Mutational analysis of a minibinder against a Sedimentisphaera histidine kinase

The target is a histidine kinase from Sedimentisphaera, or possibly one domain of it.

Target sequence: MEKNNKNQKCSTEEDLQRLAYAVSHDMREPLRMIASYLQLIEMEIGDKFTEESRTYMDNALKGARDLNGFIDGLVEYSRVTTDGHKFELTDLNELIEDVKLDMRNEIKASGAEITYSQLPAILVDERQFLQLFRHIIDNSIKFQGESAPKIRIYAEAKKGTVEFTVSDNGIGMHPENAQKAAGFFTKLNPREDHPGCGMGLAVVKRIVQRHGGELKIQSLPGHGTNIIFTIRP

Starting minibinder: PMTQDEVGDRLDDIFEDALENGADPEEAKKEMLEILEQALEENPGDPEARAFFRFLQRVVRVVMGHLIQIRQEDDDSN

Every structure and every judgement of binding here comes from computation, not experiment.

Computed against the starting design, the D5I, L19F, F52Q mutant is unfavorable for binding. In the parent, binder Asp5 hydrogen-bonds to target Asn189 and His194, binder Leu19 touches target Leu16, and binder Phe52 covers target Leu188 through Pro190. The mutant cannot be placed reliably, so its contacts are unknown, and the parent is kept.

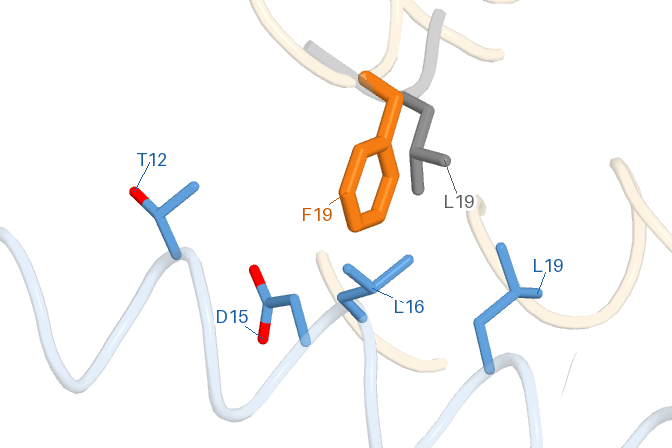
L19F near target Thr12, Asp15, Leu16 and Leu19, with the old side chain gray, the new one orange and target residues blue. Dashes in these pictures mark polar contacts in a single prediction; some don't hold up in repeat predictions, and the text doesn't count them.

The V63P, I70V mutant is predicted to bind far worse. Binder Val63 normally sits among target Leu19, Val23 and Phe70, and binder Ile70 against target Asp15, Arg18 and Leu19. No dependable complex emerges. Proline probably disrupts the binder's third helix, although shortening Ile70 may contribute.

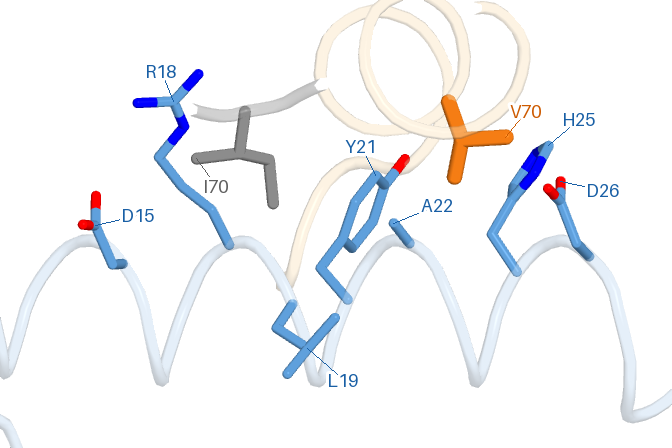
I70V overlaid on the parent complex, near target Asp15, Arg18, Leu19 and Ala22.

The E20I, L67H, D74R mutant is kept as the new parent, with better predicted binding. Binder Ile20 trades a salt bridge to target Arg206 for packing against that residue and Tyr77, and binder His67 settles against target Leu19, which leucine only grazed. Binder Asp74 paired with target Arg18 but lay near the like charge of Asp15; arginine instead pairs with Asp15 and hydrogen-bonds to target Ser11. Together these gains appear to outweigh losses that include the salt bridge from binder Asp9 to target Lys180.

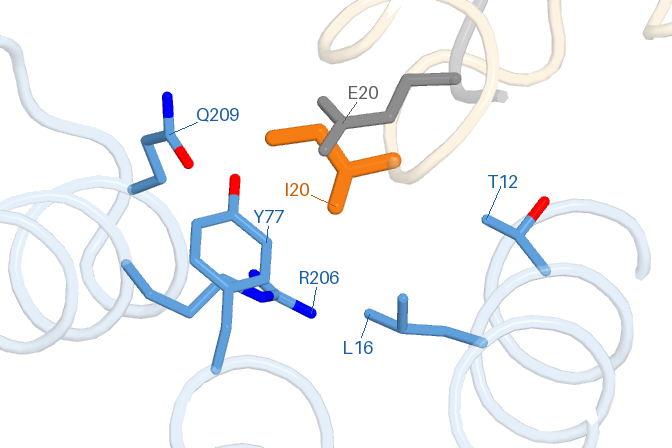
E20I with target Leu16, Tyr77, Arg206 and Gln209.

For L11F, L19Q, I70V, predicted affinity is greatly diminished, and no trustworthy arrangement is found. In the parent, binder Leu11 meets target Phe185, binder Leu19 meets target Leu16, and binder Ile70 lies against target Asp15, Arg18 and Leu19. Added bulk, added polarity and shorter reach could each disturb this packing.

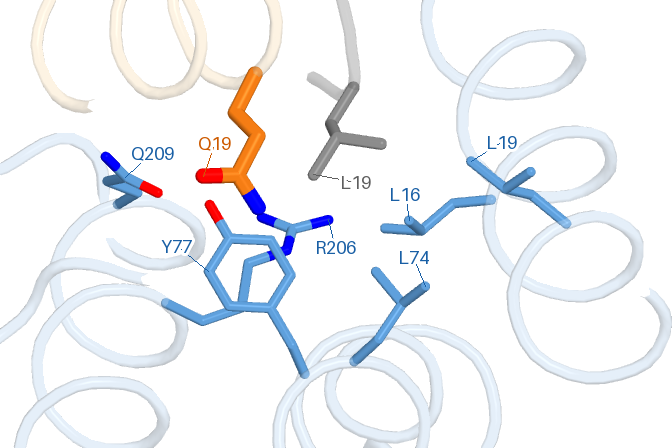
L19Q overlaid on the parent complex, near target Leu16, Leu19, Leu74 and Tyr77.

The F15R, L19R, F52W mutant shows modelled binding far weaker than the parent's. Binder Phe15 had occupied a hydrophobic patch of target Phe70, Leu74, Phe184 and Phe185. Charge is probably costly there and beside target Leu16, while tryptophan may fit poorly near target Pro190. Without a credible complex, these remain inferences.

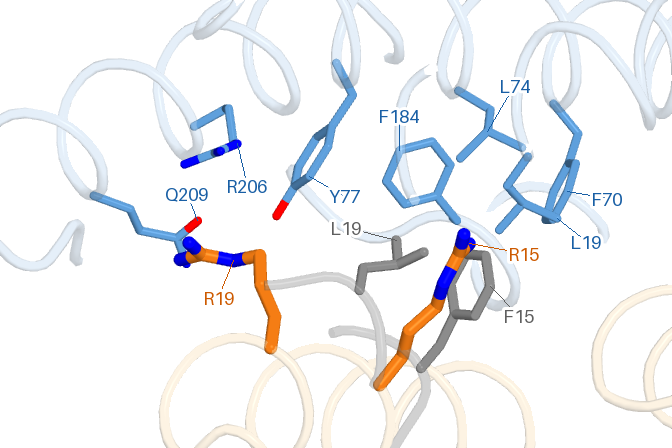
F15R and L19R overlaid on the parent complex, near target Phe70, Leu74, Tyr77 and Phe184.

With G22L, V60K and V63L applied, binding is expected to be sharply reduced, and the binder's placement becomes uncertain. Its loop residue Gly22 had only brushed target Gln8, whereas its Val60 touched target Phe185 and its Val63 target Val23 and Phe70. Burying lysine is a plausible cause, though neither leucine can be excluded.

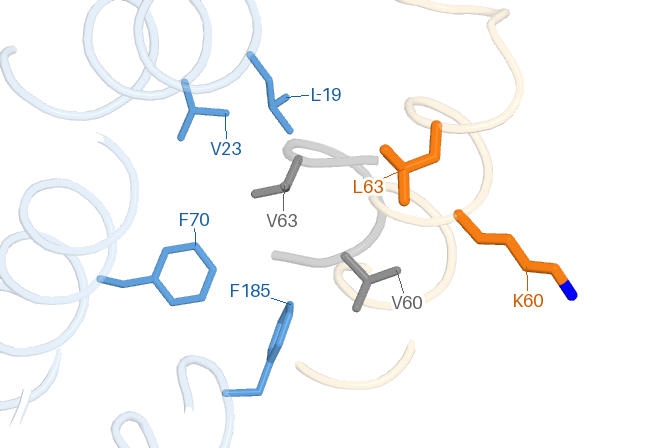
V63L and V60K overlaid on the parent complex, with target Leu19, Val23, Phe70 and Phe185.

Computed against the parent, D5G, G8A, V59I favors binding, and all three mutations are carried forward. Binder Ala8 rests on target Phe185 and Thr186, which glycine scarcely reached, and binder Ile59 extends beyond target Phe185 to Leu67 and Phe70. Removing binder Asp5 sacrifices a hydrogen bond to target Asn189 but withdraws a negative charge from beside target Glu176 and Glu192. Binder Gln4 now bonds to target Asn189 and Arg191. Fuller packing and less repulsion may both help.

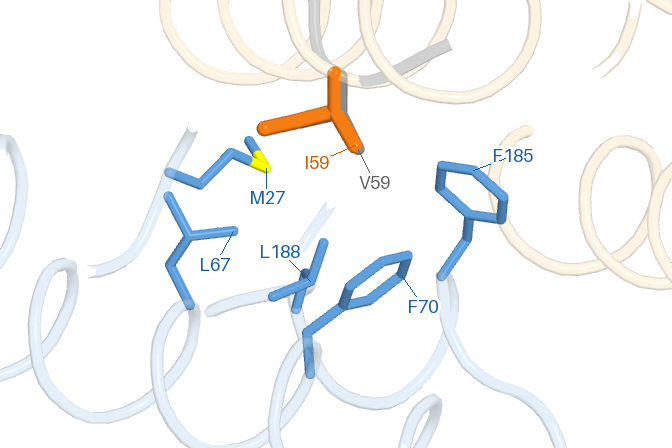
V59I with target Met27, Leu67, Phe70, Phe185 and Leu188.

The D12E, F55L mutant is predicted to bind much worse. Binder Asp12 hydrogen-bonds to the backbone of target Phe184, Phe185 and Thr186, and to the Thr186 side chain. Glutamate loses the bonds to Thr186, suggesting that it is too long for this site. Binder residue 55 also moves from target Leu188 to Leu67, so the cost may be shared.

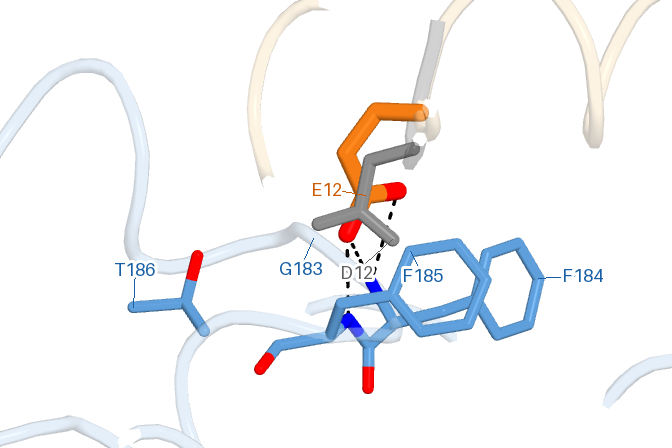
D12E with target Gly183, Phe184, Phe185 and Thr186.

The D9E, L11F, F15W mutant is dropped, with far poorer predicted binding. Binder residues 9 and 11 keep their target partners, Lys180 and Phe185, but binder Trp15 exchanges target Phe70 and Phe184 for Leu74. Binder Met32 also loses target Phe185. The larger rings may crowd a closely fitted patch.

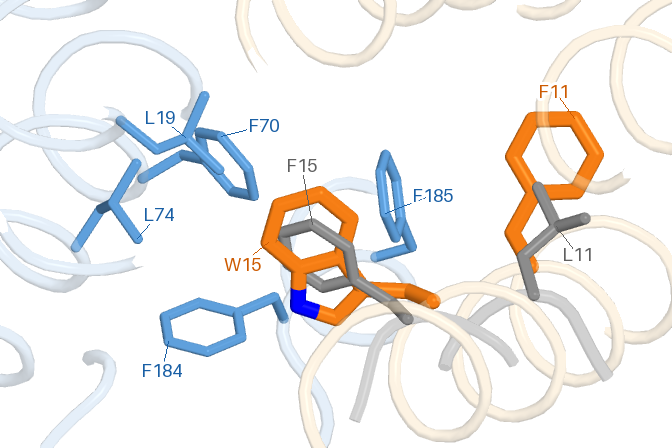
F15W and L11F with target Phe70, Leu74, Phe184 and Phe185.

For I68V, N78Q, predicted affinity is improved, and this mutant becomes the parent. Neither binder position holds a lasting contact with the target before or after mutation, and binder Ile59 loses its contact with target Phe70. The contacts do not explain the gain.

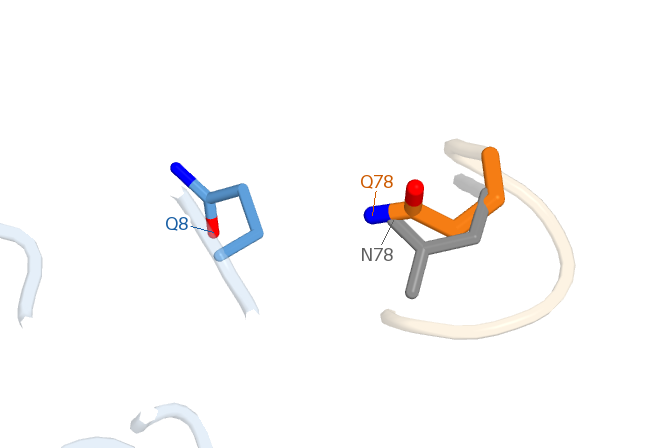
N78Q with target Gln8.

The Q4M, I70T, R71N mutant has modelled binding much weaker than the parent's. Binder Met4 lies along target Asn189 through Arg191 without glutamine's hydrogen bonds. Binder Thr70 gives up the packing against target Asp15, Arg18 and Leu19, and binder Asn71 the salt bridge to Asp15. The binder shifts, perhaps because the end of its third helix is less well anchored.

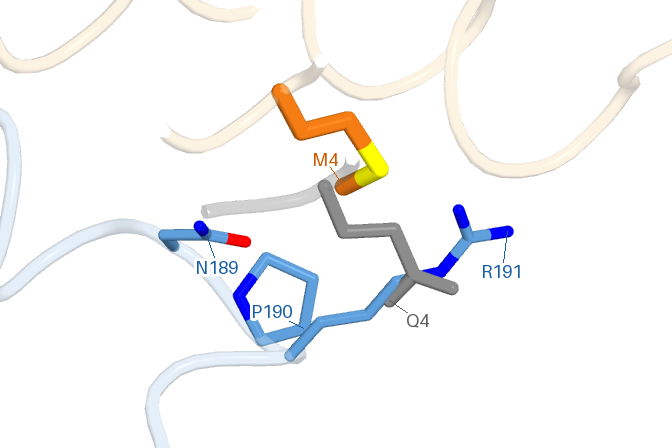
Q4M with target Asn189, Pro190 and Arg191.

With Q4D and V63N applied, binding is expected to fall steeply, and no reliable complex results. Binder Gln4 had bonded to target Asn189 and Arg191, and binder Val63 had faced target Leu19 and Val23. Polar asparagine probably suits that nonpolar surface poorly, but its effect cannot be separated from that of Q4D.

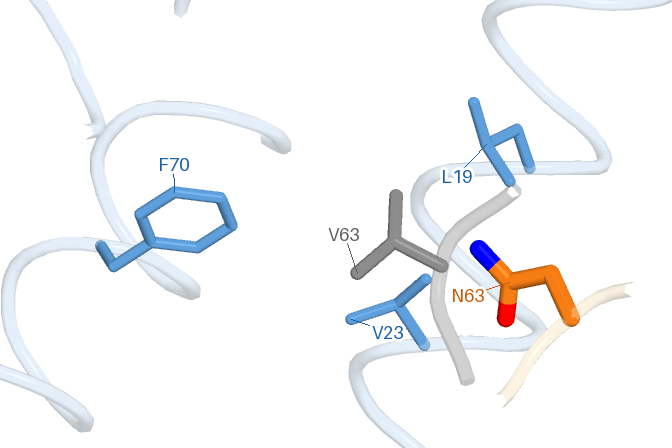
V63N overlaid on the parent complex, with target Leu19, Val23 and Phe70.

Computed against the parent, G5S, F55W, H66I is neutral for binding and is not adopted. Binder Ser5 gains a hydrogen bond to target Lys180, and binder Trp55 reaches target Leu67 as well as Leu188. Binder Ile66 leaves target Ala22 and the hydrogen bond to Asp26 for target Leu19 and Val23, while binder Val62 and Val63 lose some packing. Gains and losses seem to cancel.

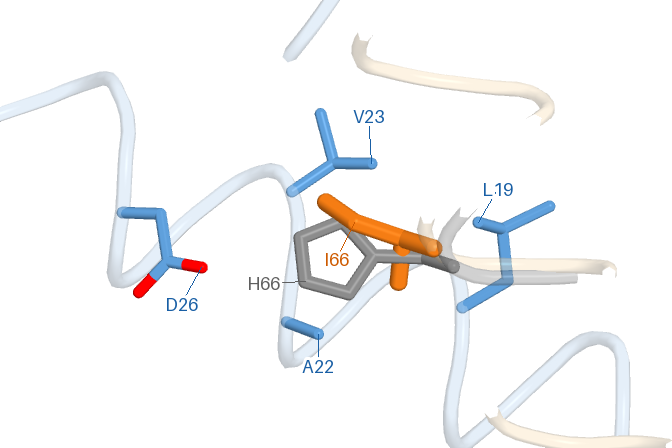
H66I with target Leu19, Ala22, Val23 and Asp26.

The A8N, D46P, R71Y mutant is predicted to bind far less well. Binder Asn8 still touches target Phe185 and Thr186, but the salt bridges from binder Asp46 to target Arg191 and from binder Arg71 to target Asp15 disappear. Binder Gln4 also loses its bond to Arg191. These polar losses could account for much of the decline.

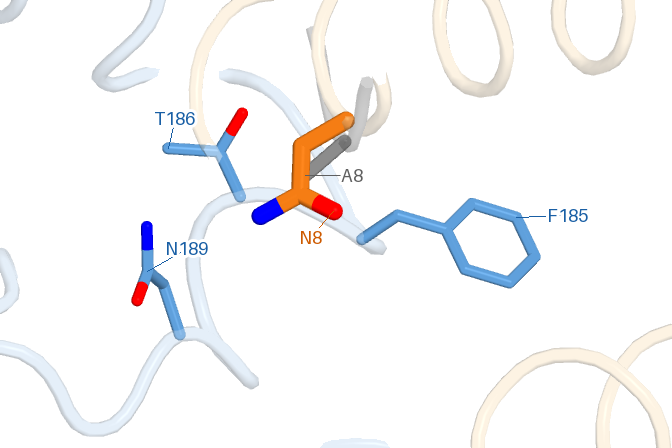
A8N with target Phe185, Thr186 and Asn189.

The D9E, F15M, R61L mutant is set aside, its predicted binding much worse. Binder Glu9 gains a salt bridge to target Lys180, and binder residue 61 stays out of steady contact. Binder Met15 keeps target Phe185 and reaches Tyr77 but leaves Phe70 and Phe184 as the binder shifts. Together with the tryptophan mutant, this suggests a preference for phenylalanine, although both mutants also carry D9E.

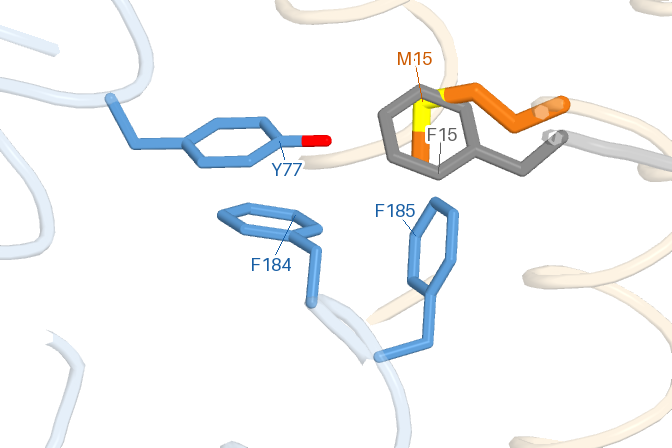
F15M with target Tyr77, Phe184 and Phe185, the parent binder overlaid on the mutant complex.

For L19E, M32V, E48S, computed affinity is severely diminished, and the binding geometry is unresolved. In the parent, binder Leu19 touches target Leu16 and Tyr77, binder Met32 reaches target Phe185, and binder Glu48 pairs with target Arg191. Charging a hydrophobic contact and shortening the other side chains could weaken each site.

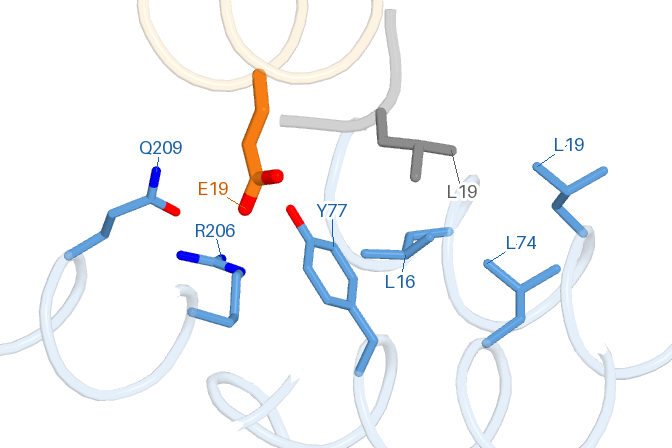
L19E overlaid on the parent complex, near target Leu16, Leu74, Tyr77 and Arg206.

The E73R, R74K mutant gives modelled binding far weaker than the parent's. Binder Glu73 had paired with target Arg18, and binder Arg74 with target Asp15 and Ser11. Neither replacement holds a stable contact, and the binder moves. Arg73 may be repelled by target Arg18, and lysine may not reproduce arginine's hydrogen bonding.

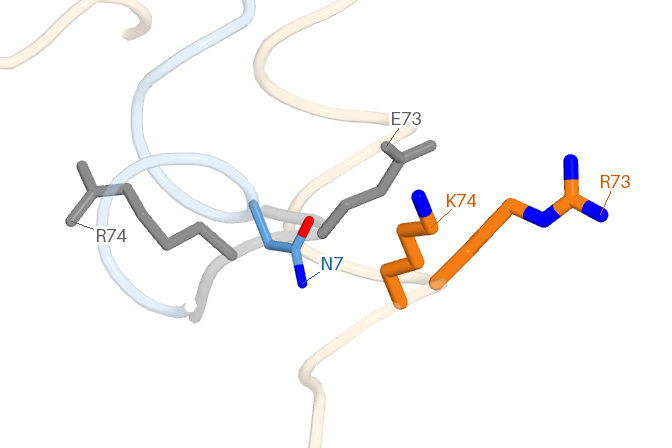
R74K and E73R with target Asn7, the parent binder overlaid on the mutant complex.

With H66R and E73Q applied, binding is expected to be maintained, and the parent is retained. Binder Arg66 turns the hydrogen bond with target Asp26 into a salt bridge and adds contact with target Leu19. Binder Gln73 makes the opposite exchange, keeping only a hydrogen bond to target Arg18, so the mutations may offset each other.

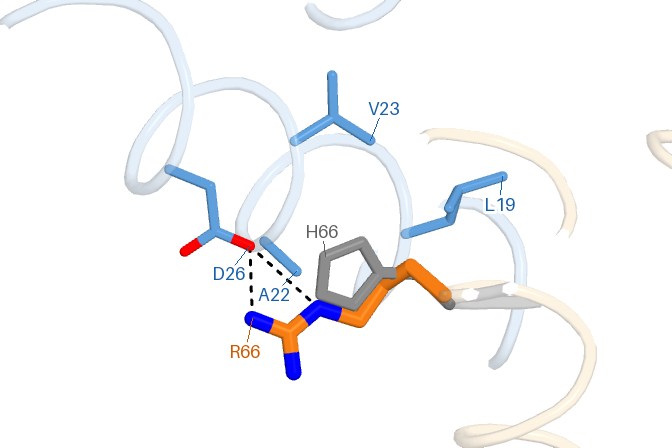
H66R with target Leu19, Ala22, Val23 and Asp26.

The best design carries D5G, G8A, E20I, V59I, L67H, I68V, D74R and N78Q. It is predicted to bind far better than the starting design, with a confidently modelled interface.

Final sequence: PMTQGEVADRLDDIFEDALINGADPEEAKKEMLEILEQALEENPGDPEARAFFRFLQRIVRVVMGHHVQIRQERDDSQ

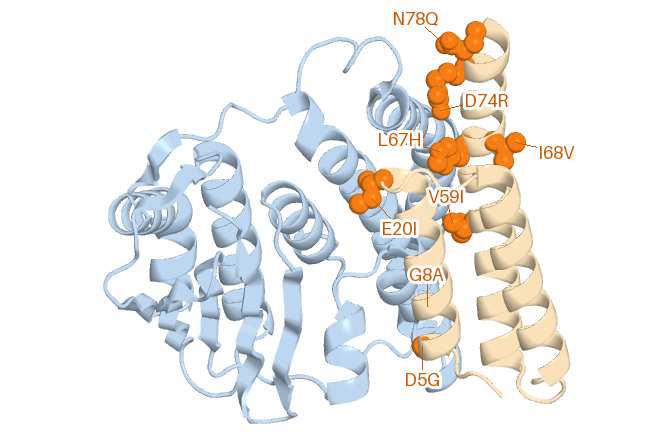
The final complex, with the target pale blue, the binder pale orange and side chains that differ from the start as orange spheres.

The predictions favor a binder that surrounds target Phe185 with closely fitted nonpolar side chains, here Ala8, Leu11, Phe15, Met32, Leu56, Ile59 and Val60, and offers the adjacent backbone the short carboxylate of Asp12. Hydrophobic contact continues from binder Leu19 and Ile20 to target Tyr77, from binder Phe52 and Phe55 to target Leu188, and from binder Val63 and Ile70 to target Leu19. At the edges, complementary polar groups are favored: binder Gln4, Asp46 and Glu48 for target Arg191, binder Arg71 and Arg74 for target Asp15, and an acid or amide at binder position 73 for target Arg18. Binder position 66 appears comparatively tolerant.

Because every mutant combines mutations, these preferences are inferences. The predictions argue against polar or charged residues at binder positions 19, 60 and 63, proline within the third helix, replacing Asp12 or Phe15, shortening Ile70, and placing like charges opposite target Asp15 or Arg18.